Replacing residues in a minibinder against a DNA glycosylase

The target, a mismatch-specific DNA glycosylase from Actinomycetes: MSRADLGAFRSATVAPLLEPGLRLLFVGINPSLWTAATRTHFAHPGNRFYPALVEAGILPWLPQFGAGLDQRERRMIADAGVGIANLVDRATARADELDREELRAGAARLESIVAEHRPHVVAVAGVTAYRQGFGRPQAVAGEQPESLGDARLWVVPNPSGLNAHDTVATLARAYAEPARAAGLLG

The starting binder, 70 residues long: DFFKLSEEEQIKLMSEAVKGLDKYQEKQNLNLTEKEGRAAFAKILKEVLKKNGKSISDKEIKEIFDYFFN

A model of the two together, with the target as the first chain:
Amino acid sequence: MSRADLGAFRSATVAPLLEPGLRLLFVGINPSLWTAATRTHFAHPGNRFYPALVEAGILPWLPQFGAGLDQRERRMIADAGVGIANLVDRATARADELDREELRAGAARLESIVAEHRPHVVAVAGVTAYRQGFGRPQAVAGEQPESLGDARLWVVPNPSGLNAHDTVATLARAYAEPARAAGLLG
Amino acid sequence: DFFKLSEEEQIKLMSEAVKGLDKYQEKQNLNLTEKEGRAAFAKILKEVLKKNGKSISDKEIKEIFDYFFN
Repeated sequence: MSRADLGAFRSATVAPLLEPGLRLLFVGINPSLWTAATRTHFAHPGNRFYPALVEAGILPWLPQFGAGLDQRERRMIADAGVGIANLVDRATARADELDREELRAGAARLESIVAEHRPHVVAVAGVTAYRQGFGRPQAVAGEQPESLGDARLWVVPNPSGLNAHDTVATLARAYAEPARAAGLLG
Repeated sequence: DFFKLSEEEQIKLMSEAVKGLDKYQEKQNLNLTEKEGRAAFAKILKEVLKKNGKSISDKEIKEIFDYFFN
């Protein structure tokens, strides 16, 4: 995809992956332009999200996420008890294009999603966005003292390929914690 | 020219570059700053393209970092 092709997806939205049997809900910040173009969360080919889930044993095999998930791949993720949503629905080139009020509104909307779909665990992928959206300026990665509705709440590292502090291996370890709490791992 | 490659080639080469970056970050004991990480990623991306008979410019790398990750 060219830069011009991707620019057409600014402010496009991507439907969350929310299916019956949901146990663990991953929540990203907002769609990238690549995510919007493929209608697939965490779809940028440089993203570590799906590789980390496979390495942690949460997913049984690696989907072709960069090309967009097909029905079989979506079913595989849902059958693993995994769902995916974002705090903010609109796509941007950069996450820092989002203002604090959008993040706060997104955090409030997430409460409704959790009340409706009843995941056992929510994992928000991004410490900075969590701090801003939930009004927790001192929050750190890990399980949070508060719940989100009836769900236990984690903050986990951002899976972006630009995250210089993590690899697929470190993300797999971090993502395994909420997965164990959700009953997806032994 | 990276952006003239097919989507399949762009996906494959970017995925290879991230694997290389992970190995490099592990060799550095995860001690890279964000600036150092971006510089390493840019260098690895150039090396991956060259190894596959392709090229990528500094301008294209900046666009990738501005439009596809950030």

The site consists mostly of target loops. Binder helix 1 runs past target Trp34, Pro45, Arg48 and Thr167, helix 2 touches target Leu162, and helix 3 and the tail reach target Arg3, His44 and Arg94. All structures and effects on binding here are computed, not measured, and may be mistaken.

Each candidate is made from the best design so far, the incumbent, and compared with it. Replacements are always in the binder, and those made together share one outcome.

Candidate 1. What does Gln25Ile/Phe69His do? In helix 1, Gln25 touches target Ala164 and hydrogen-bonds to the Asp166 backbone. In the tail, Phe69 rests on target His44, Gly46, Gly161 and Leu162.

Result: The pair is computed to be favorable and becomes the incumbent. Ile25 packs on target Ala164 and Thr167, while His69 moves to hydrogen-bond with target Asn30, Thr92 and nearby backbone. Histidine's ring nitrogens plausibly suit these polar loops, though either replacement could explain the gain.

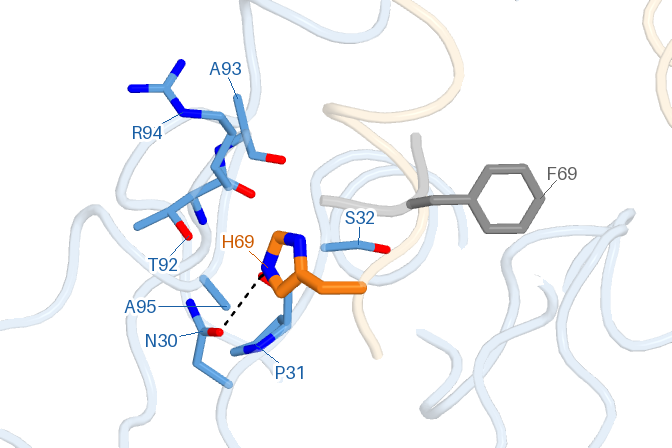
Phe69His near target Asn30, Ser32 and Thr92, with the old side chain gray, the new one orange and target residues blue. Throughout, dashed lines are the polar contacts of just the one model drawn; the text counts only contacts that most of the models share.

Candidate 2. How does Asp1Glu/Glu7Ile/Met14Ala fare? Asp1 forms a salt bridge with target Arg3. In helix 1, Glu7 grazes target Trp34, and Met14 lies on target His44 and Pro45.

Result: The predicted effect is strongly negative. Ile7 packs on target Trp34, but Glu1 holds no steady contact and Ala14 keeps only target Pro45. A lost charge pair and a smaller nonpolar surface may both contribute.

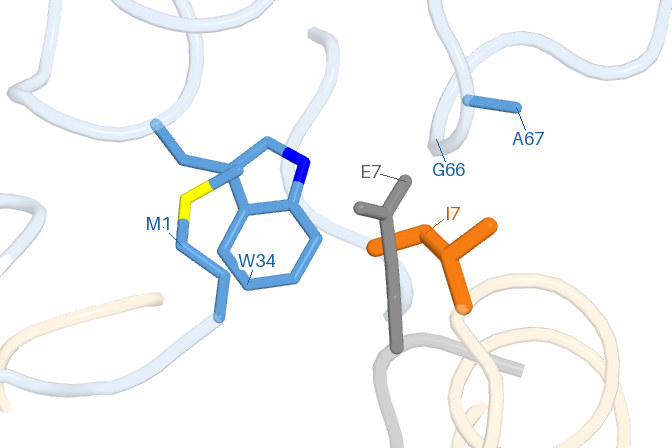
Glu7Ile beside target Met1, Trp34, Gly66 and Ala67.

Candidate 3. What follows from Ser15Ile/Leu21Phe/His69Phe? In helix 1, Ser15 brushes target Pro45, and Leu21 brushes target Arg48 and Gly161. His69 holds its new hydrogen bonds.

Result: The computed effect is about neutral, so the incumbent stays. Ile15 adds little, Phe21 covers target Gly161, Leu162 and Ala164, and Phe69 returns toward target His44. Added packing may offset the lost hydrogen bonds.

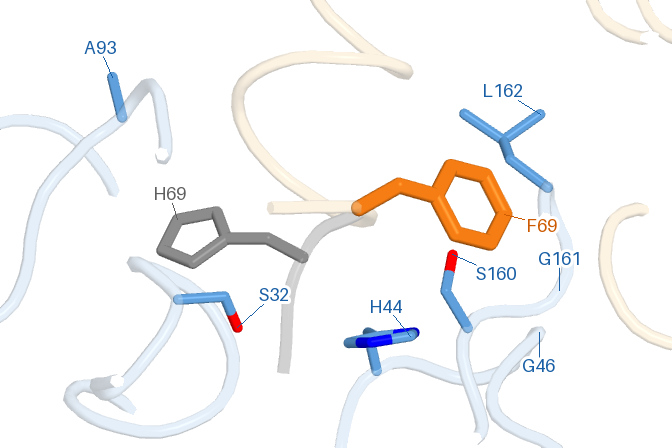
His69Phe among target Ser32, His44, Gly161 and Leu162.

Candidate 4. What about Ser15Asn/Tyr67Leu/Asn70Met? Ser15 is just within reach of target Pro45, and Tyr67 in helix 3 packs on target Leu6, Leu33 and Ala93. Terminal Asn70 touches target Phe42 and bonds through its backbone to Ser32 and Thr35.

Result: The predicted effect is positive, and all three are carried forward. Asn15 hydrogen-bonds to the target Gly46 backbone, and Met70 settles on target Gly161 and Leu162. These gains perhaps outweigh the looser contact of Leu67.

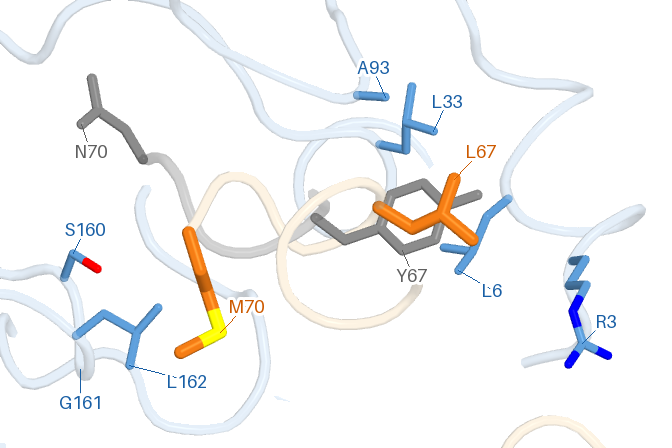
Asn70Met and Tyr67Leu near target Leu6, Ala93 and Leu162, with the old binder overlaid on the new pose.

Candidate 5. How does Val18Thr/Arg38Lys compare? Val18 in helix 1 sits against target Gly46, Arg48 and Gly161, and Arg38 in helix 2 against target Leu162.

Result: Essentially no change is predicted, and neither is kept. Both preserve the packing, as expected of similar side chains. Thr18 adds a hydrogen bond to the target Gly46 backbone, while binder Glu26 loses one to target Thr167.

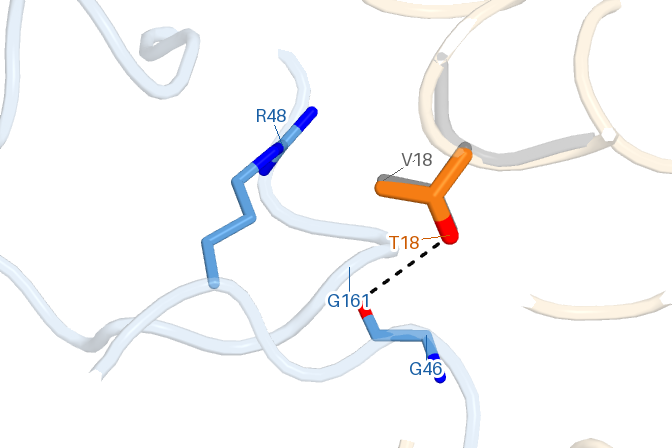
Val18Thr beside target Gly46, Arg48 and Gly161.

Candidate 6. What happens with Val18Glu/Asp22Gln? Val18 leans on target Arg48. One turn along, Asp22 forms a salt bridge with that arginine, touches target Thr167 and hydrogen-bonds to the Val168 backbone.

Result: This pair is computed to be highly unfavorable, and no reliable binding arrangement emerges. With no contacts to inspect, one can only infer that neutralizing position 22, or crowding a charge into position 18, is costly.

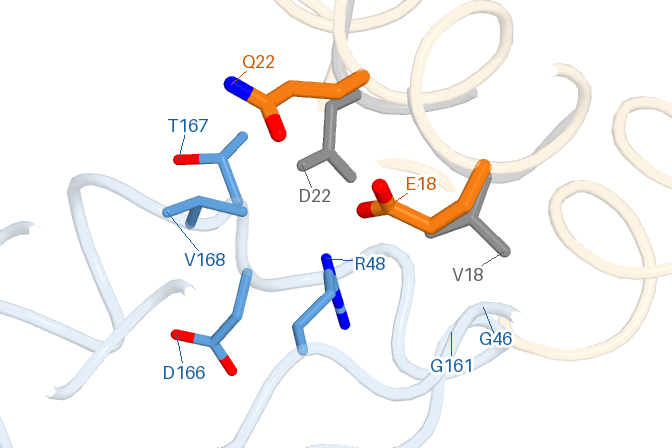
Val18Glu and Asp22Gln near target Gly46, Arg48 and Val168.

Candidate 7. Where does Phe3Trp/Glu7Ala/Val18Thr/Leu21Phe lead? Phe3, in the opening loop, touches target Ser2 and Arg3, and Glu7 touches target Met1 and Trp34. Val18 packs on target Gly46, Arg48 and Gly161, while Leu21 only skims the latter two.

Result: Computed to be favorable, this set becomes the incumbent. Trp3 spans target Arg3 and Leu6, Ala7 keeps Trp34, Thr18 bonds to the Gly46 backbone, and Phe21 covers Leu162 and Ala164. Larger rings on nonpolar patches are a plausible reason, although Phe21 and Thr18 each appeared earlier in a neutral candidate.

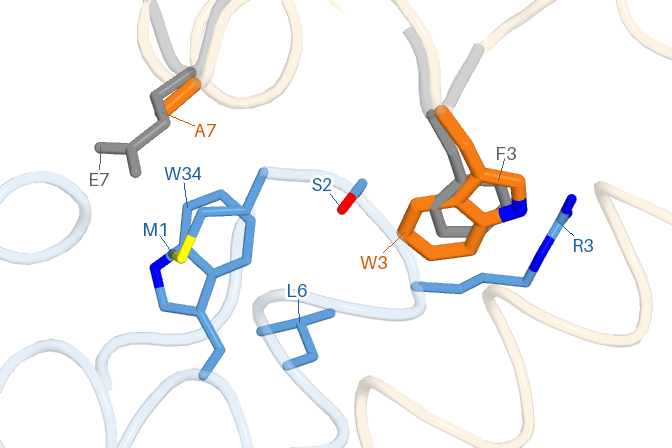
Phe3Trp and Glu7Ala near target Arg3, Leu6 and Trp34.

Candidate 8. What does Ile11Val/Phe21Tyr/Leu30Val/Phe41His bring? Ile11 in helix 1 packs on target Trp34 and Gly66, and Leu30, in a loop, grazes target His165. Phe21 and helix 2's Phe41 both press on target Leu162.

Result: The predicted effect is negative. Val11 keeps its packing, and Val30 has no steady contact. Tyr21 and His41 hydrogen-bond to the target backbone at Ala164 and Gly161, respectively, but binder Tyr21 and Arg38 leave target Leu162. That leucine may prefer nonpolar cover.

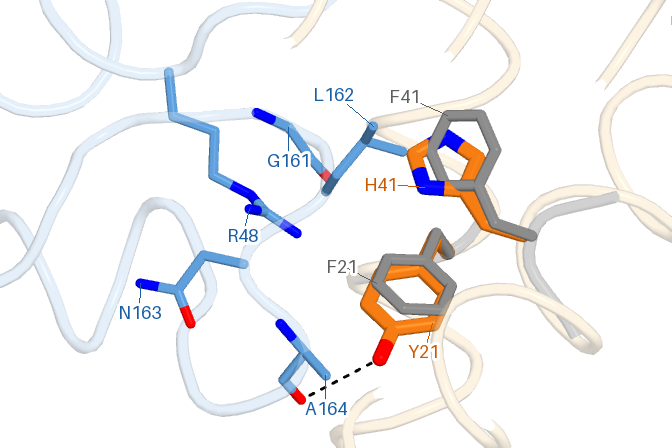
Phe21Tyr and Phe41His around target Gly161, Leu162 and Ala164.

Candidate 9. How does Ile25Met/Phe41Ile/Leu67Ile/His69Trp turn out? Ile25 touches target Ala164 and Thr167, Phe41 target Gly161 and Leu162, and Leu67 target Ala93. His69 hydrogen-bonds to target Thr92.

Result: The combination is computed to be unfavorable. Met25 shifts toward target His165, Ile41 loses target Gly161, and Ile67 and Trp69 make only glancing contact. Tryptophan may be too bulky for histidine's niche, and packing around target Leu162 also thins.

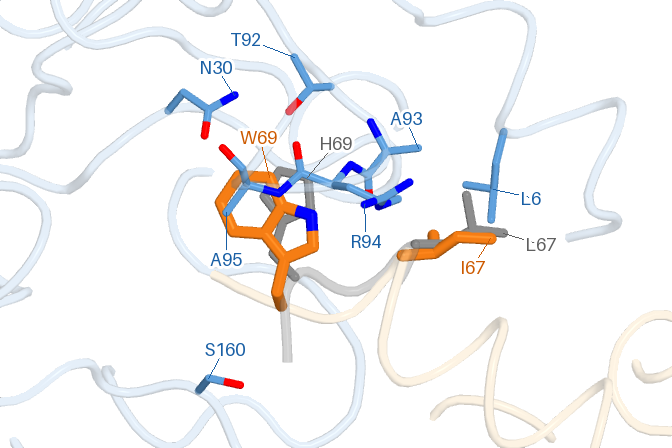
His69Trp and Leu67Ile near target Leu6, Thr92 and Ala93.

Candidate 10. What comes of Trp3Phe/His69Phe? Trp3 lies on target Arg3 and Leu6, while His69 bonds to target Thr92 and packs on Ser32, Arg94 and Ala95.

Result: Here the predicted effect is negative. Phe3 misses target Leu6. Phe69 moves onto target Gly161 and Leu162, and binder Met70 loses both, suggesting competition for that patch. Candidate 3, which tolerated Phe69, lacked Met70.

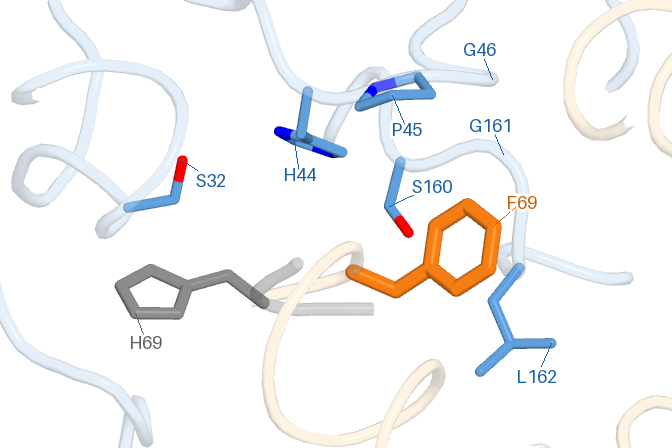
His69Phe near target His44, Gly161 and Leu162.

Candidate 11. What is the effect of Gln10Leu/Asp22Phe/Glu63Gln/Phe65Tyr? In helix 1, Gln10 bonds to the target Met1 backbone and Asp22 pairs with target Arg48. In helix 3, Glu63 pairs with target Arg3 and Phe65 touches target Leu162.

Result: A large negative effect is predicted, and the binder cannot be placed with confidence. Removing the acidic partners of both arginines is a likely cause.

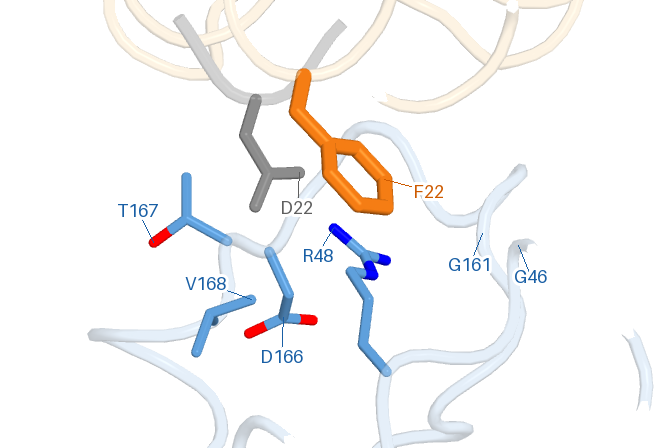
Asp22Phe beside target Arg48, Thr167 and Val168.

Candidate 12. What does Asp66Tyr/Met70Phe yield? Asp66 in helix 3 forms a salt bridge with target Arg94, and Met70 rests on target Gly161 and Leu162.

Result: The pair is computed to be unfavorable. Tyr66 touches target Arg94 without pairing charges, and Phe70 relocates among target Ile29, Phe42 and Pro159. Its broad packing apparently fails to repay the losses, which include binder Thr18's bond to target Gly46.

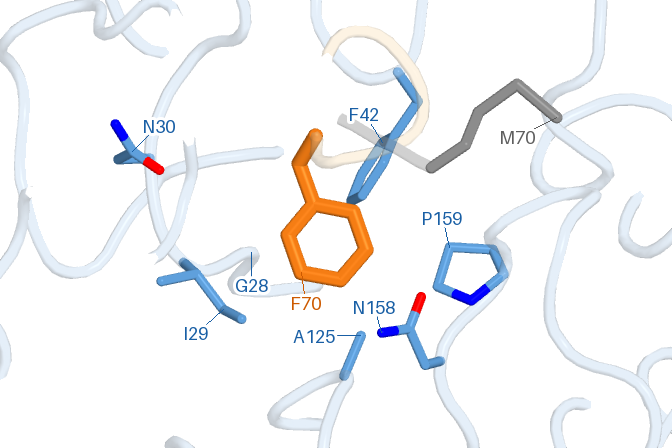
Met70Phe among target Ile29, Phe42 and Pro159, with the old binder overlaid on the new pose.

Candidate 13. What about Asp22Leu/Lys62Arg/Glu63Trp? Asp22 and Glu63 pair with target Arg48 and Arg3, and Lys62 in helix 3 lies near the like-charged target Arg94.

Result: The predicted effect is sharply negative. Arg62 makes no lasting contact. Leu22 and Trp63 still touch their arginines, but the salt bridges and the bond to target Val168 vanish. Nonpolar contact seems a poor substitute for opposite charge.

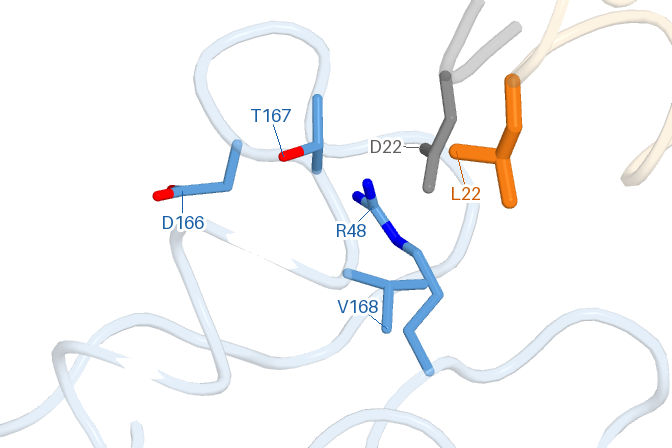
Asp22Leu near target Arg48, Thr167 and Val168.

Candidate 14. How does Trp3Val/Leu5Phe/Ser6Gln/Met70Gln fare? Trp3 covers target Arg3 and Leu6, its loop neighbors Leu5 and Ser6 skim target Met1, and Met70 covers target Gly161 and Leu162.

Result: This set is computed to be very unfavorable. Val3, Phe5 and Gln6 find no steady partners, and Gln70 turns away to bond with target Asn30 and Asn86. Binder Asn15 and Thr18 both release target Gly46, so losing packing at both ends may unsettle helix 1.

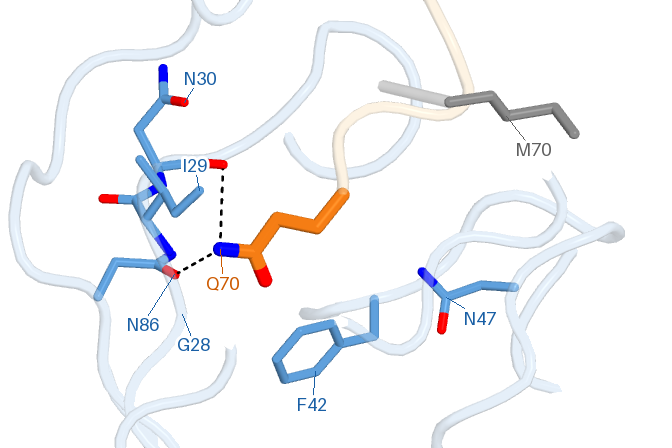
Met70Gln near target Asn30, Phe42 and Asn86, with the old binder overlaid on the new pose.

Candidate 15. What follows from Gln10Trp/Glu63Pro? Gln10 touches target Met1 and Trp34, bonding to the former's backbone, and Glu63 pairs with target Arg3.

Result: The predicted effect is negative. Trp10 packs on target Trp34 and Pro45 and bonds to His44, but Pro63 cannot form the salt bridge and may distort helix 3. Binder Thr18 also loses its bond to target Gly46.

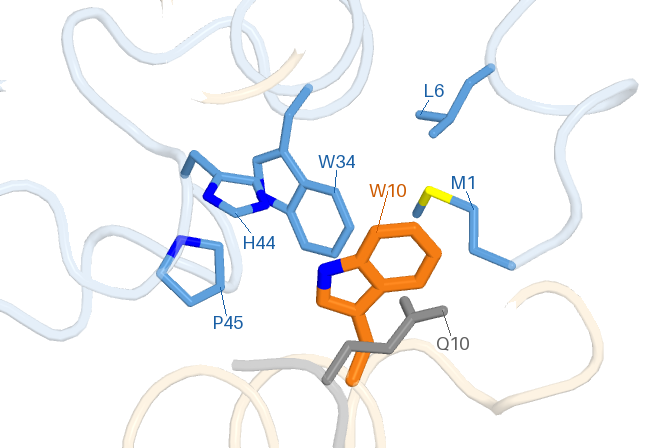
Gln10Trp among target Met1, Trp34, His44 and Pro45.

The best design is candidate 7, which retains the replacements of candidates 1 and 4. It is computed to be far more favorable than the start, with a confidently modelled interface.

Its sequence: DFWKLSAEEQIKLMNEATKGFDKYIEKQNLNLTEKEGRAAFAKILKEVLKKNGKSISDKEIKEIFDLFHM

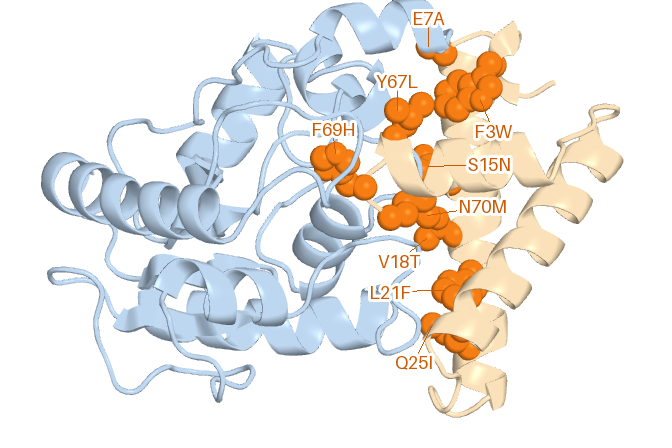
The final complex, with the target pale blue, the binder pale orange and side chains that differ from the start as orange spheres.

What does this target want? Since replacements came in groups, the lessons are inferences. The predictions favor acidic side chains at binder positions 22, 63 and 66, facing target Arg48, Arg3 and Arg94. Every candidate that removed Asp22 was computed to be strongly unfavorable.

They also favor nonpolar cover: binder Phe21, Phe41, Phe65 and Met70 around target Leu162, Trp3 on target Leu6, Ile11 on target Trp34, Met14 on target Pro45 and Ile25 on target Ala164. Compact hydrogen-bonding side chains suit the loops, with binder Asn15 and Thr18 at target Gly46 and His69 at target Thr92.

On these predictions, avoid neutralizing the acids, shrinking position 3, putting tryptophan at 69, or trading the packing on target Leu162 for hydrogen bonds.